# Mutating a minibinder against a bacterial ACT domain-containing protein

Target, a bacterial ACT domain-containing protein: MKLKQLSVFLENSPGRLYEATHALGEVGINLRSLSICDTAGFGVLRILVSDVVKARRVIMEKQLPARVDDVVAIEIDDTPGSLANSVLKLFLENRVNVDYMYALAGTGSSGKAVMVFRFSDNDQAIALLQKNGIKILDAESFGIHDNPGQI

Starting binder: MSPERKQYVERIEILIDSFPDENDRKLGKELLEKIKGHKNPLEIVKEMYKLFRQGKIKEAIEVQKRYAQ

Co-folded model of the target and the binder:
């Protein structure tokens, strides 16, 4: 189970984040989560949205480069060491390569935290997670319509 | 691959997918896989990022070729 994330290239210039979020708001696209990586003189906006296909179109019309990425969201115990012992150790032992990860506040069930990953091989990682009983969250958990435009 | 290289690769991926021409997208993806598959110096990855940011795919090919020698 993979989520669709919109990844937006933000140059380090004033107002780019405002442009992106304003454009999405104008067409009624809800942001379900937002994360910004800002290193090396530029940023990447990573967002989970209600309609990723429409969101990408709107963003690209504003001349902002954007890509739809597949990411994997998991639920972990919100206790000390749970990420390292239950997840990252498993990835290390099985040679699973993580491209990036980020936490989502306020999205897990009670006593749980949510982590989002992009793996070099998402299918490998999903199979490993399932084998080890780690809960993978689906689009319904975030109110996201995975390709409703098949209509 | 180092964290900094991974961040540049991510930016390159976004730029490539945003190219309007399908042949440019295909060529860019092929060049990116060559960069990811080699222990390229970070400076070469940064140079290719600058070229992809400008849409200069032909120049990016020449950079990759010089590195492979």
């Amino acid at each position: 189970m993979k989520l669709k994330q919109l990844s937006v290239f933000l140059e380090n210039s004033p107002g780019r984040l405002y442009e992106a979020t304003h454009a999405l708001g104008e067409v009624g696209i809800n942001l379900r989560s937002l994360s910004i990586c800002d290193t090396a003189g530029f940023g990447v906006l990573r967002i989970l949205v209600s309609d990723v296909v429409k969101a990408r179109r709107v963003i690209m019309e504003k001349q902002l480069p954007a890509r739809v990425d597949d990411v994997v969201a998991i639920e972990i115990d919100d206790t000390p060491g749970s990420l390292a012992n239950s997840v990252l150790k498993l990835f290390l032992e099985n040679r699973v390569n993580v491209d990036y990860m980020y936490a989502l506040a306020g999205t897990g069930s009670s006593g749980k935290a949510v982590m989002v990953f992009r793996f070099s091989d998402n299918d490998q990682a999903i199979a490993l997670l399932q084998k080890n009983g780690i809960k993978i969250l689906d689009a319904e958990s975030f109110g996201i319509h995975d390709n409703p435009g098949q209509i | 691959m180092s964290p900094e290289r991974k961040q540049y690769v991510e930016r390159i991926e976004i730029l490539i997918d945003s190219f309007p021409d399908e042949n440019d997208r295909k060529l860019g993806k092929e060049l990116l896989e060559k960069i990811k598959g080699h222990k390229n110096p970070l400076e070469i990855v940064k140079e290719m990022y600058k070229l992809f940011r400008q849409g200069k795919i032909k120049e990016a090919i020449e950079v990759q070729k010089r590195y492979a020698q």

All structures and binding outcomes described here were predicted by computation, and none was measured.

## E10D

The first design shortened E10, in binder helix 1, to aspartate. The glutamate had packed against target V44 and Y100 and formed a salt bridge with target R46. The mutation was computed to be unfavorable, leaving the starting binder as the current lead. No reliable binding pose emerged. Since aspartate kept the charge, the likely problem was insufficient reach toward R46.

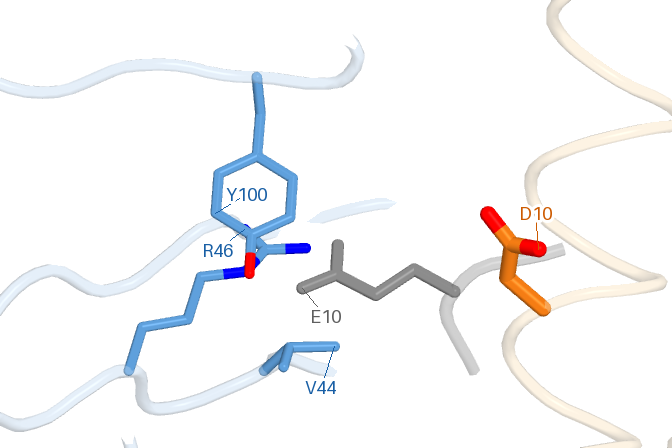
Binder mutation E10D, with the old side chain in gray, the new one in orange and target V44, R46 and Y100 in blue. In every panel, a dashed line is a polar contact in that particular model; the text follows the consensus of the predictions, so the two can differ.

## E13D

Binder E13, also in helix 1, lay against target R67 and formed a salt bridge with target R118, close to the target's negatively charged D69. Shortening it to aspartate was expected to reduce affinity. The binder could not be placed with confidence, but the shorter acid may have reached the arginines less easily.

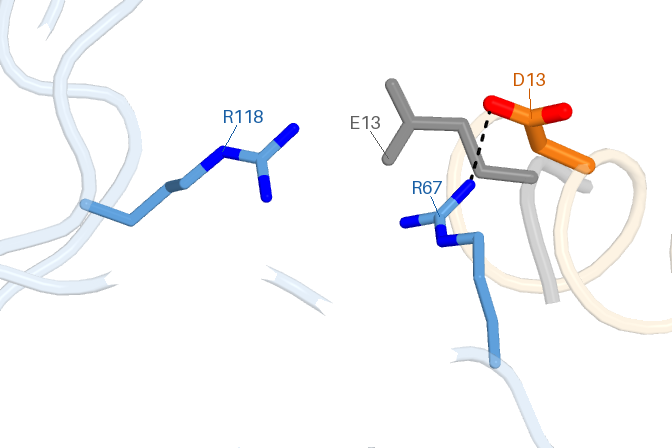
Binder mutation E13D beside target R67 and R118.

## I14Y

Tyrosine replaced binder I14, a helix 1 residue nestled among target S7, F9, V44, P65, A66 and R67. This design was computed to be unfavorable relative to the current lead, and its pose was uncertain. A large ring with a polar tip probably fitted poorly into the mostly nonpolar space that isoleucine had occupied.

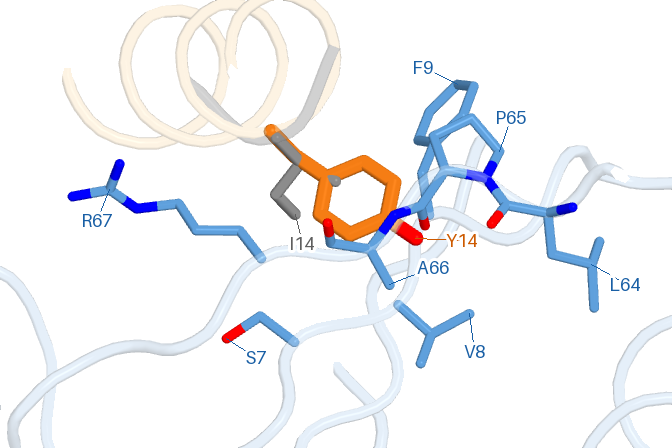
I14Y laid onto the earlier design's pose, with target S7, F9, P65, A66 and R67.

## K6Y

Binder K6, early in helix 1, hydrogen-bonded to target N97 and the backbone of target V98. Mutation to tyrosine was expected to leave affinity about the same, and was not kept. The ring rested against target D99 and Y100 and hydrogen-bonded to target R118, while binder K36 came near the like charge of R118. Gains and losses plausibly canceled.

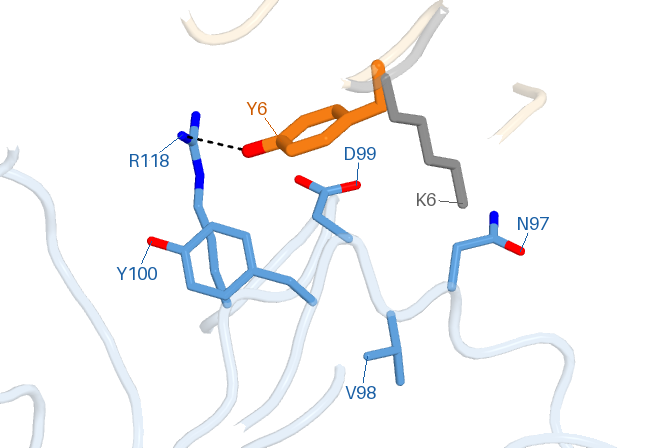
Binder mutation K6Y with target N97, V98, D99, Y100 and R118.

## E10M

Methionine, flexible and uncharged, took the place of binder E10, which had touched target V44 and Y100 and paired with target R46. The computed effect was unfavorable, with no dependable pose. Methionine could in principle preserve nonpolar packing, so the missing salt bridge was a likely cause.

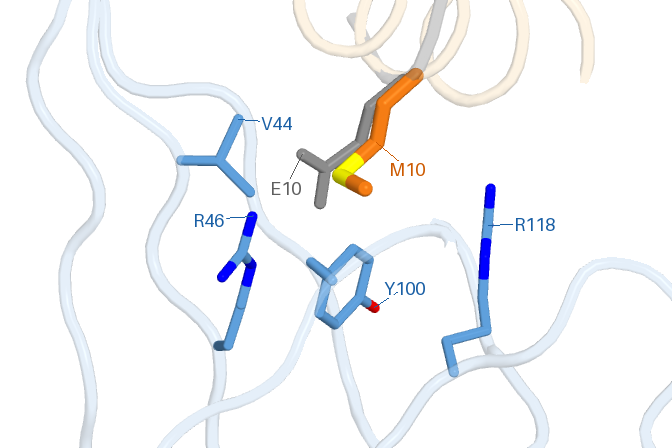
E10M laid onto the earlier design's pose, with target V44, R46, Y100 and R118.

## E10L

This design put a branched hydrocarbon, leucine, where binder E10 had met target V44, R46 and Y100. Reduced affinity was expected, and the new contacts could not be established. Taken with aspartate and methionine, the result suggested that the position needed both the charge and the length of glutamate.

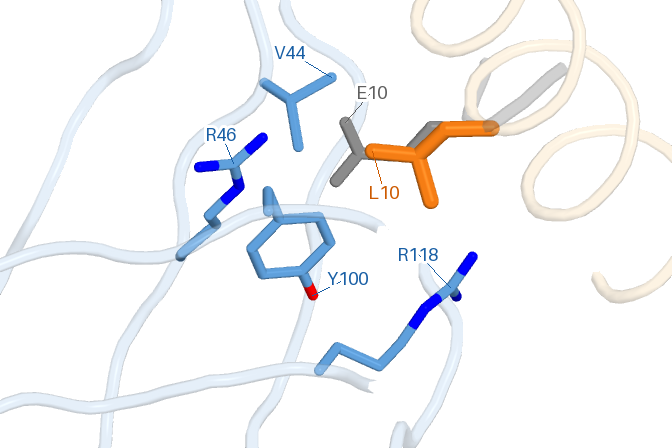
E10L superimposed on the earlier design's pose, near target V44, R46, Y100 and R118.

## Y49R

In binder helix 3, Y49 leaned against the rings of target F9 and F42. Its mutation to arginine was computed to be unfavorable. The model gave no trustworthy arrangement of the complex, but a charged side chain was probably a poorer partner for these phenylalanines than an aromatic ring.

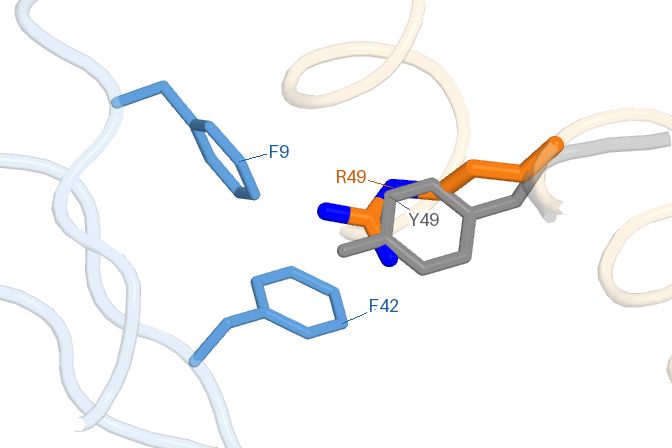
Y49R laid onto the earlier design's pose, with target F9 and F42.

## E13R

Arginine reversed the charge of binder E13, which had contacted target R67 and R118 and sat near target D69. The mutation was expected to reduce affinity, and the pose remained unsettled. Any attraction to D69 may have been outweighed by placing a positive charge beside the target's arginines.

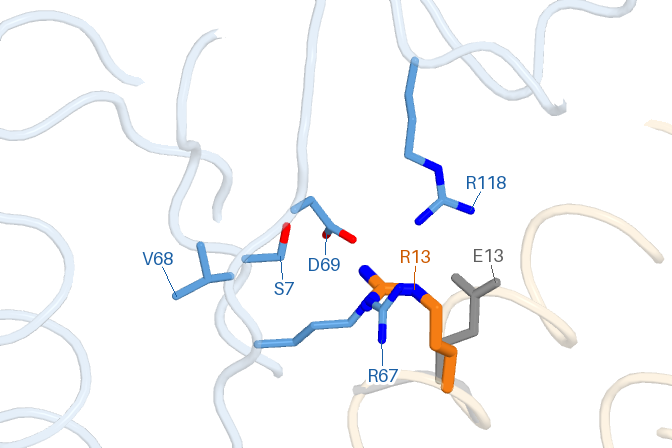
E13R overlaid on the earlier design's pose, with target R67, D69 and R118.

## K6R

Arginine preserved the charge of binder K6, the hydrogen-bond partner of target N97 and V98. The mutation was computed to be roughly neutral, so the current lead stood. The arginine lay against target D99 without those hydrogen bonds, and binder K36 again approached target R118. With lysine, tyrosine and arginine faring alike, this position appeared to contribute little specificity.

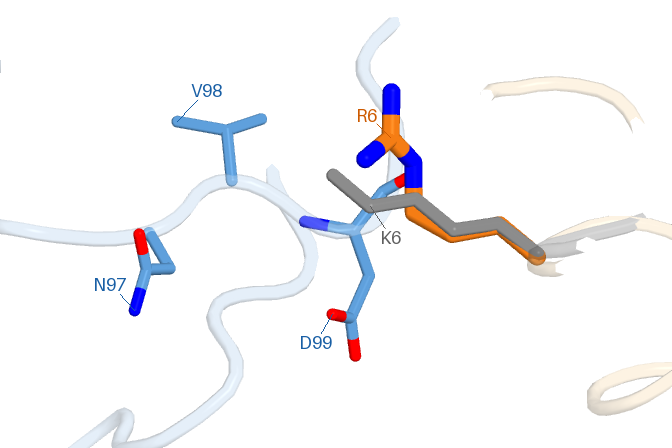
Binder mutation K6R beside target N97, V98 and D99.

## I14A

Alanine trimmed binder I14 to a methyl group where it had touched target S7, F9, V44 and P65 through R67. This was computed to be unfavorable, and no reliable pose was found. Removing so much hydrocarbon probably left a gap, sacrificing close packing and the burial of nonpolar surface.

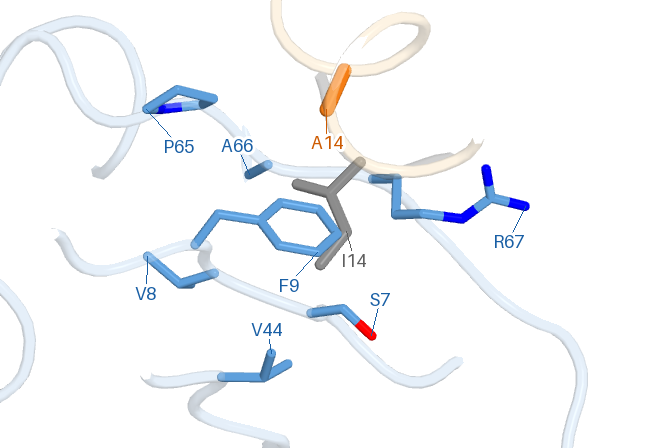
Binder mutation I14A among target S7, F9, V44, P65, A66 and R67.

## I14L

Binder I14 was next exchanged for its isomer leucine, at the same patch around target F9, V44 and P65. The exchange was expected to reduce affinity, and the binder's placement was uncertain. Leucine has the same volume but branches one carbon farther from the backbone, so shape seemed to matter in addition to hydrophobicity.

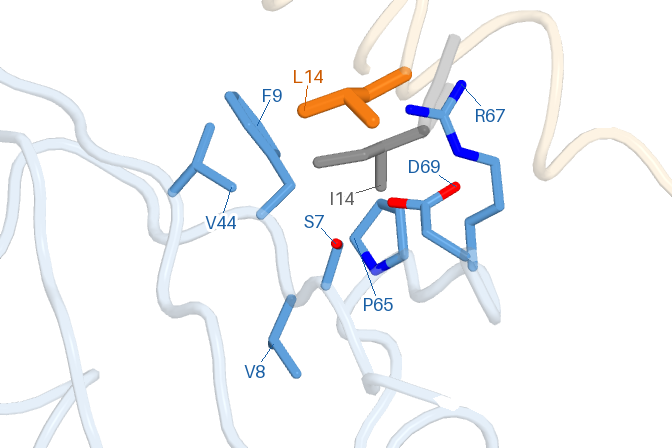
Binder mutation I14L among target S7, F9, V44, P65 and R67.

## D17E

Binder D17, in helix 1, packed and formed a salt bridge with target R67, while its backbone hydrogen-bonded to target R56. Lengthening it to glutamate was computed to be unfavorable. No dependable contacts could be assigned, though the extra methylene may have carried the charge past its best position beside R67.

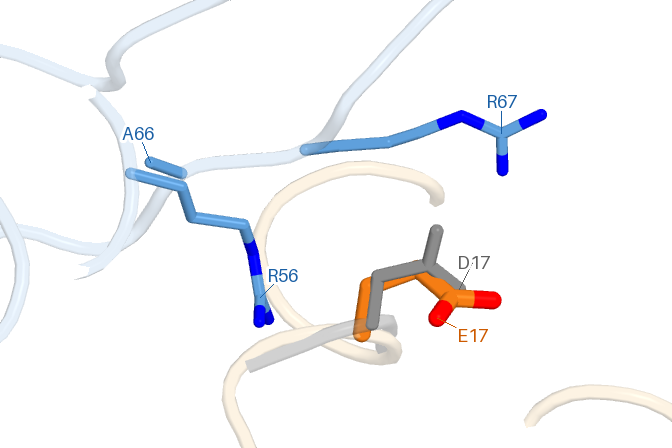
Binder mutation D17E with target R56, A66 and R67.

## E13Y

A neutral aromatic residue, tyrosine, replaced binder E13 beside target R67, D69 and R118. Affinity was expected to fall, and the complex had no well-defined pose. Since aspartate and arginine had also fared worse, this position probably benefited from a negative charge with enough reach to meet a target arginine.

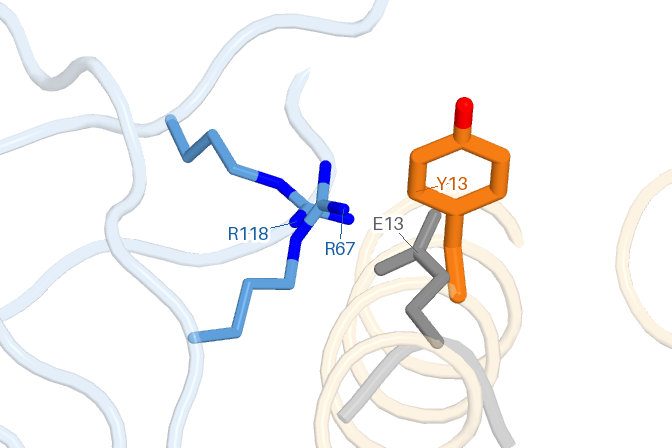
E13Y laid onto the earlier design's pose, with target R67 and R118.

## Y49K

Lysine was substituted for binder Y49, whose ring had contacted target F9 and F42. The design was computed to be unfavorable and could not be positioned reliably. As with arginine, a flexible, charged chain seemed unable to replace the broad face of a ring against this aromatic surface.

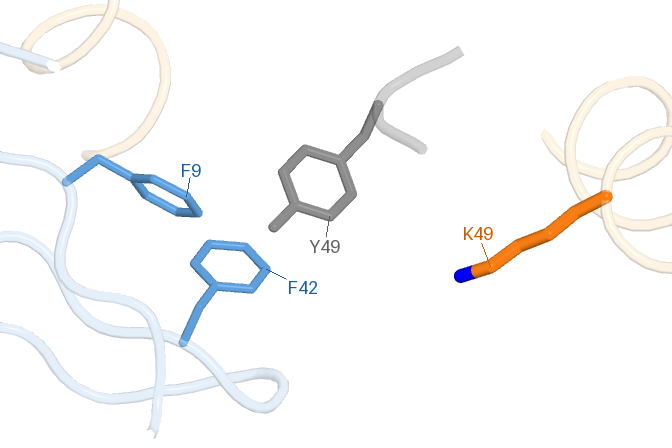
Y49K superimposed on the earlier design's pose, beside target F9 and F42.

## L15M

Binder L15, in helix 1, touched target F9 and P65 and was mutated to methionine. The mutation was expected to enhance affinity greatly, and this design became the current lead.

Methionine touched the same target residues, but nearby charges rearranged. Binder E13 traded its salt bridge with target R118 for one with target R67, no longer packed against R67, and left the vicinity of target D69. Binder D17 gained a salt bridge with target R56, although binder E10 now lay near the like charge of D69. The unbranched side chain may have let the helix settle into better charge pairing, but its own contacts did not explain the size of the predicted gain.

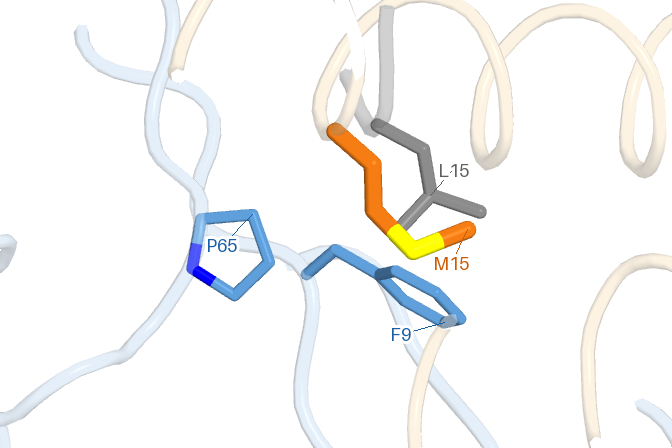
Binder mutation L15M with target F9 and P65.

## I14V

With L15M carried forward, binder I14 still contacted target S7, F9, V44, P65, A66 and R67. Valine kept its branching pattern with one carbon fewer. The mutation was computed to be strongly unfavorable and was discarded. Although no reliable pose emerged, the results for tyrosine, alanine, leucine and valine together implied a site closely matched to isoleucine in size and shape.

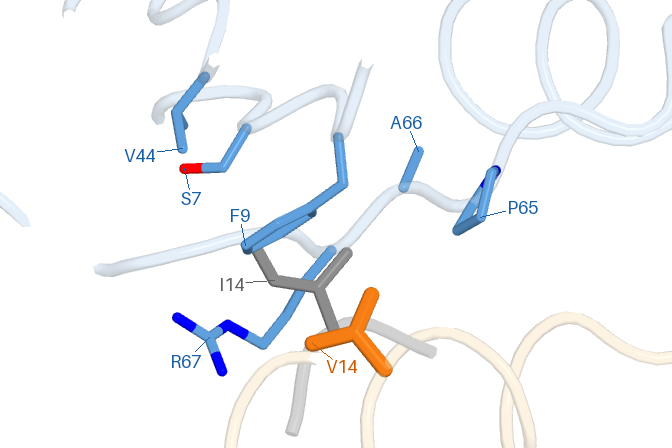
Binder mutation I14V among target S7, F9, V44, P65, A66 and R67.

## R11Y

In the current lead, R11 of helix 1 lay against target F9 and F42 and hydrogen-bonded to the backbone of target T39 and F42. Replacing it with tyrosine was computed to be favorable, and the design carrying both L15M and R11Y became the current lead.

Tyrosine kept those contacts, including the hydrogen bonds, and added packing against target G43 and V44. Elsewhere, binder E4 met target T39 and binder L42 and V45 met target F42, while binder Y49 lost contact with target P65. The ring probably covered this nonpolar surface better than arginine while still satisfying the target's backbone.

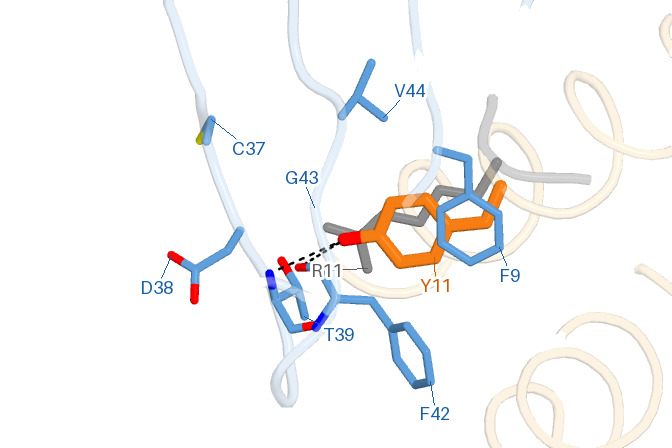
Binder mutation R11Y with target F9, T39, F42, G43 and V44.

## S18W

Tryptophan replaced binder S18, a helix 1 residue that touched target M60 and P65 and hydrogen-bonded to the backbone of target A66. This was expected to reduce affinity sharply, and the current lead was retained.

The ring contacted target M60, Q63, L64 and P65, but the hydrogen bond disappeared. Binder Q7 gained packing against target T39, whereas binder F52 lost its contacts with target Q63 and L64. Tryptophan apparently gave up a hydrogen bond to occupy surface that the binder had already covered.

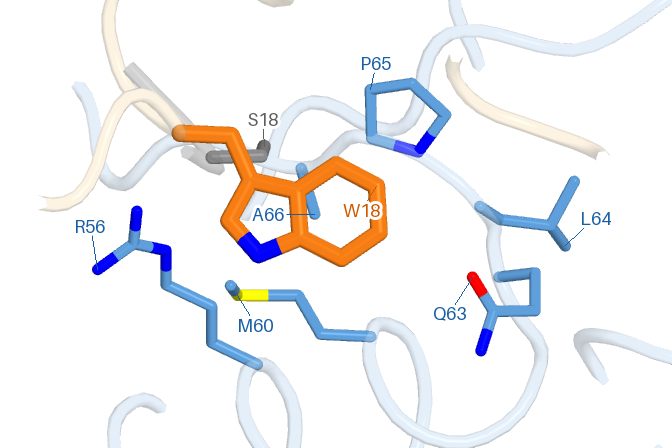
Binder mutation S18W with target M60, Q63, L64, P65 and A66.

## The design with R11Y and L15M

The best design carried R11Y and L15M and was expected to have much higher affinity than the starting binder. Its interface was predicted with confidence.

Final binder: MSPERKQYVEYIEIMIDSFPDENDRKLGKELLEKIKGHKNPLEIVKEMYKLFRQGKIKEAIEVQKRYAQ

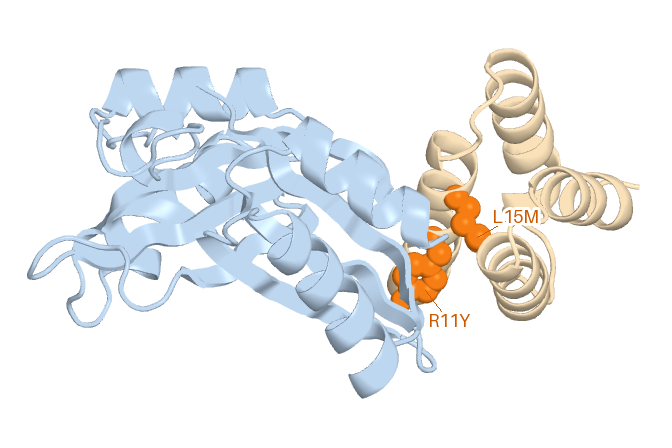
The final complex, with the target in pale blue, the binder in pale orange and the mutated binder side chains Y11 and M15 as orange spheres.

The predictions favored close nonpolar packing over target F9, F42, V44 and P65. Binder helix 1 supplied it through an aromatic ring able to hydrogen-bond at position 11, isoleucine at 14 and flexible methionine at 15. Binder helix 3 added an aromatic ring at 49, supported by L42, V45 and F52, which were not themselves varied.

Around this core, the predictions favored acids of the appropriate length facing the target's arginines: binder E10 for target R46, binder E13 for target R67 and binder D17 for target R56. A small hydrogen-bonding residue suited binder position 18, while position 6 tolerated both alternatives tried. The changes to avoid in the binder, according to the predictions, were resizing those acids, removing the negative charge at 10 or 13, reshaping I14, putting a positive charge at 49 and crowding position 18 with a bulky ring.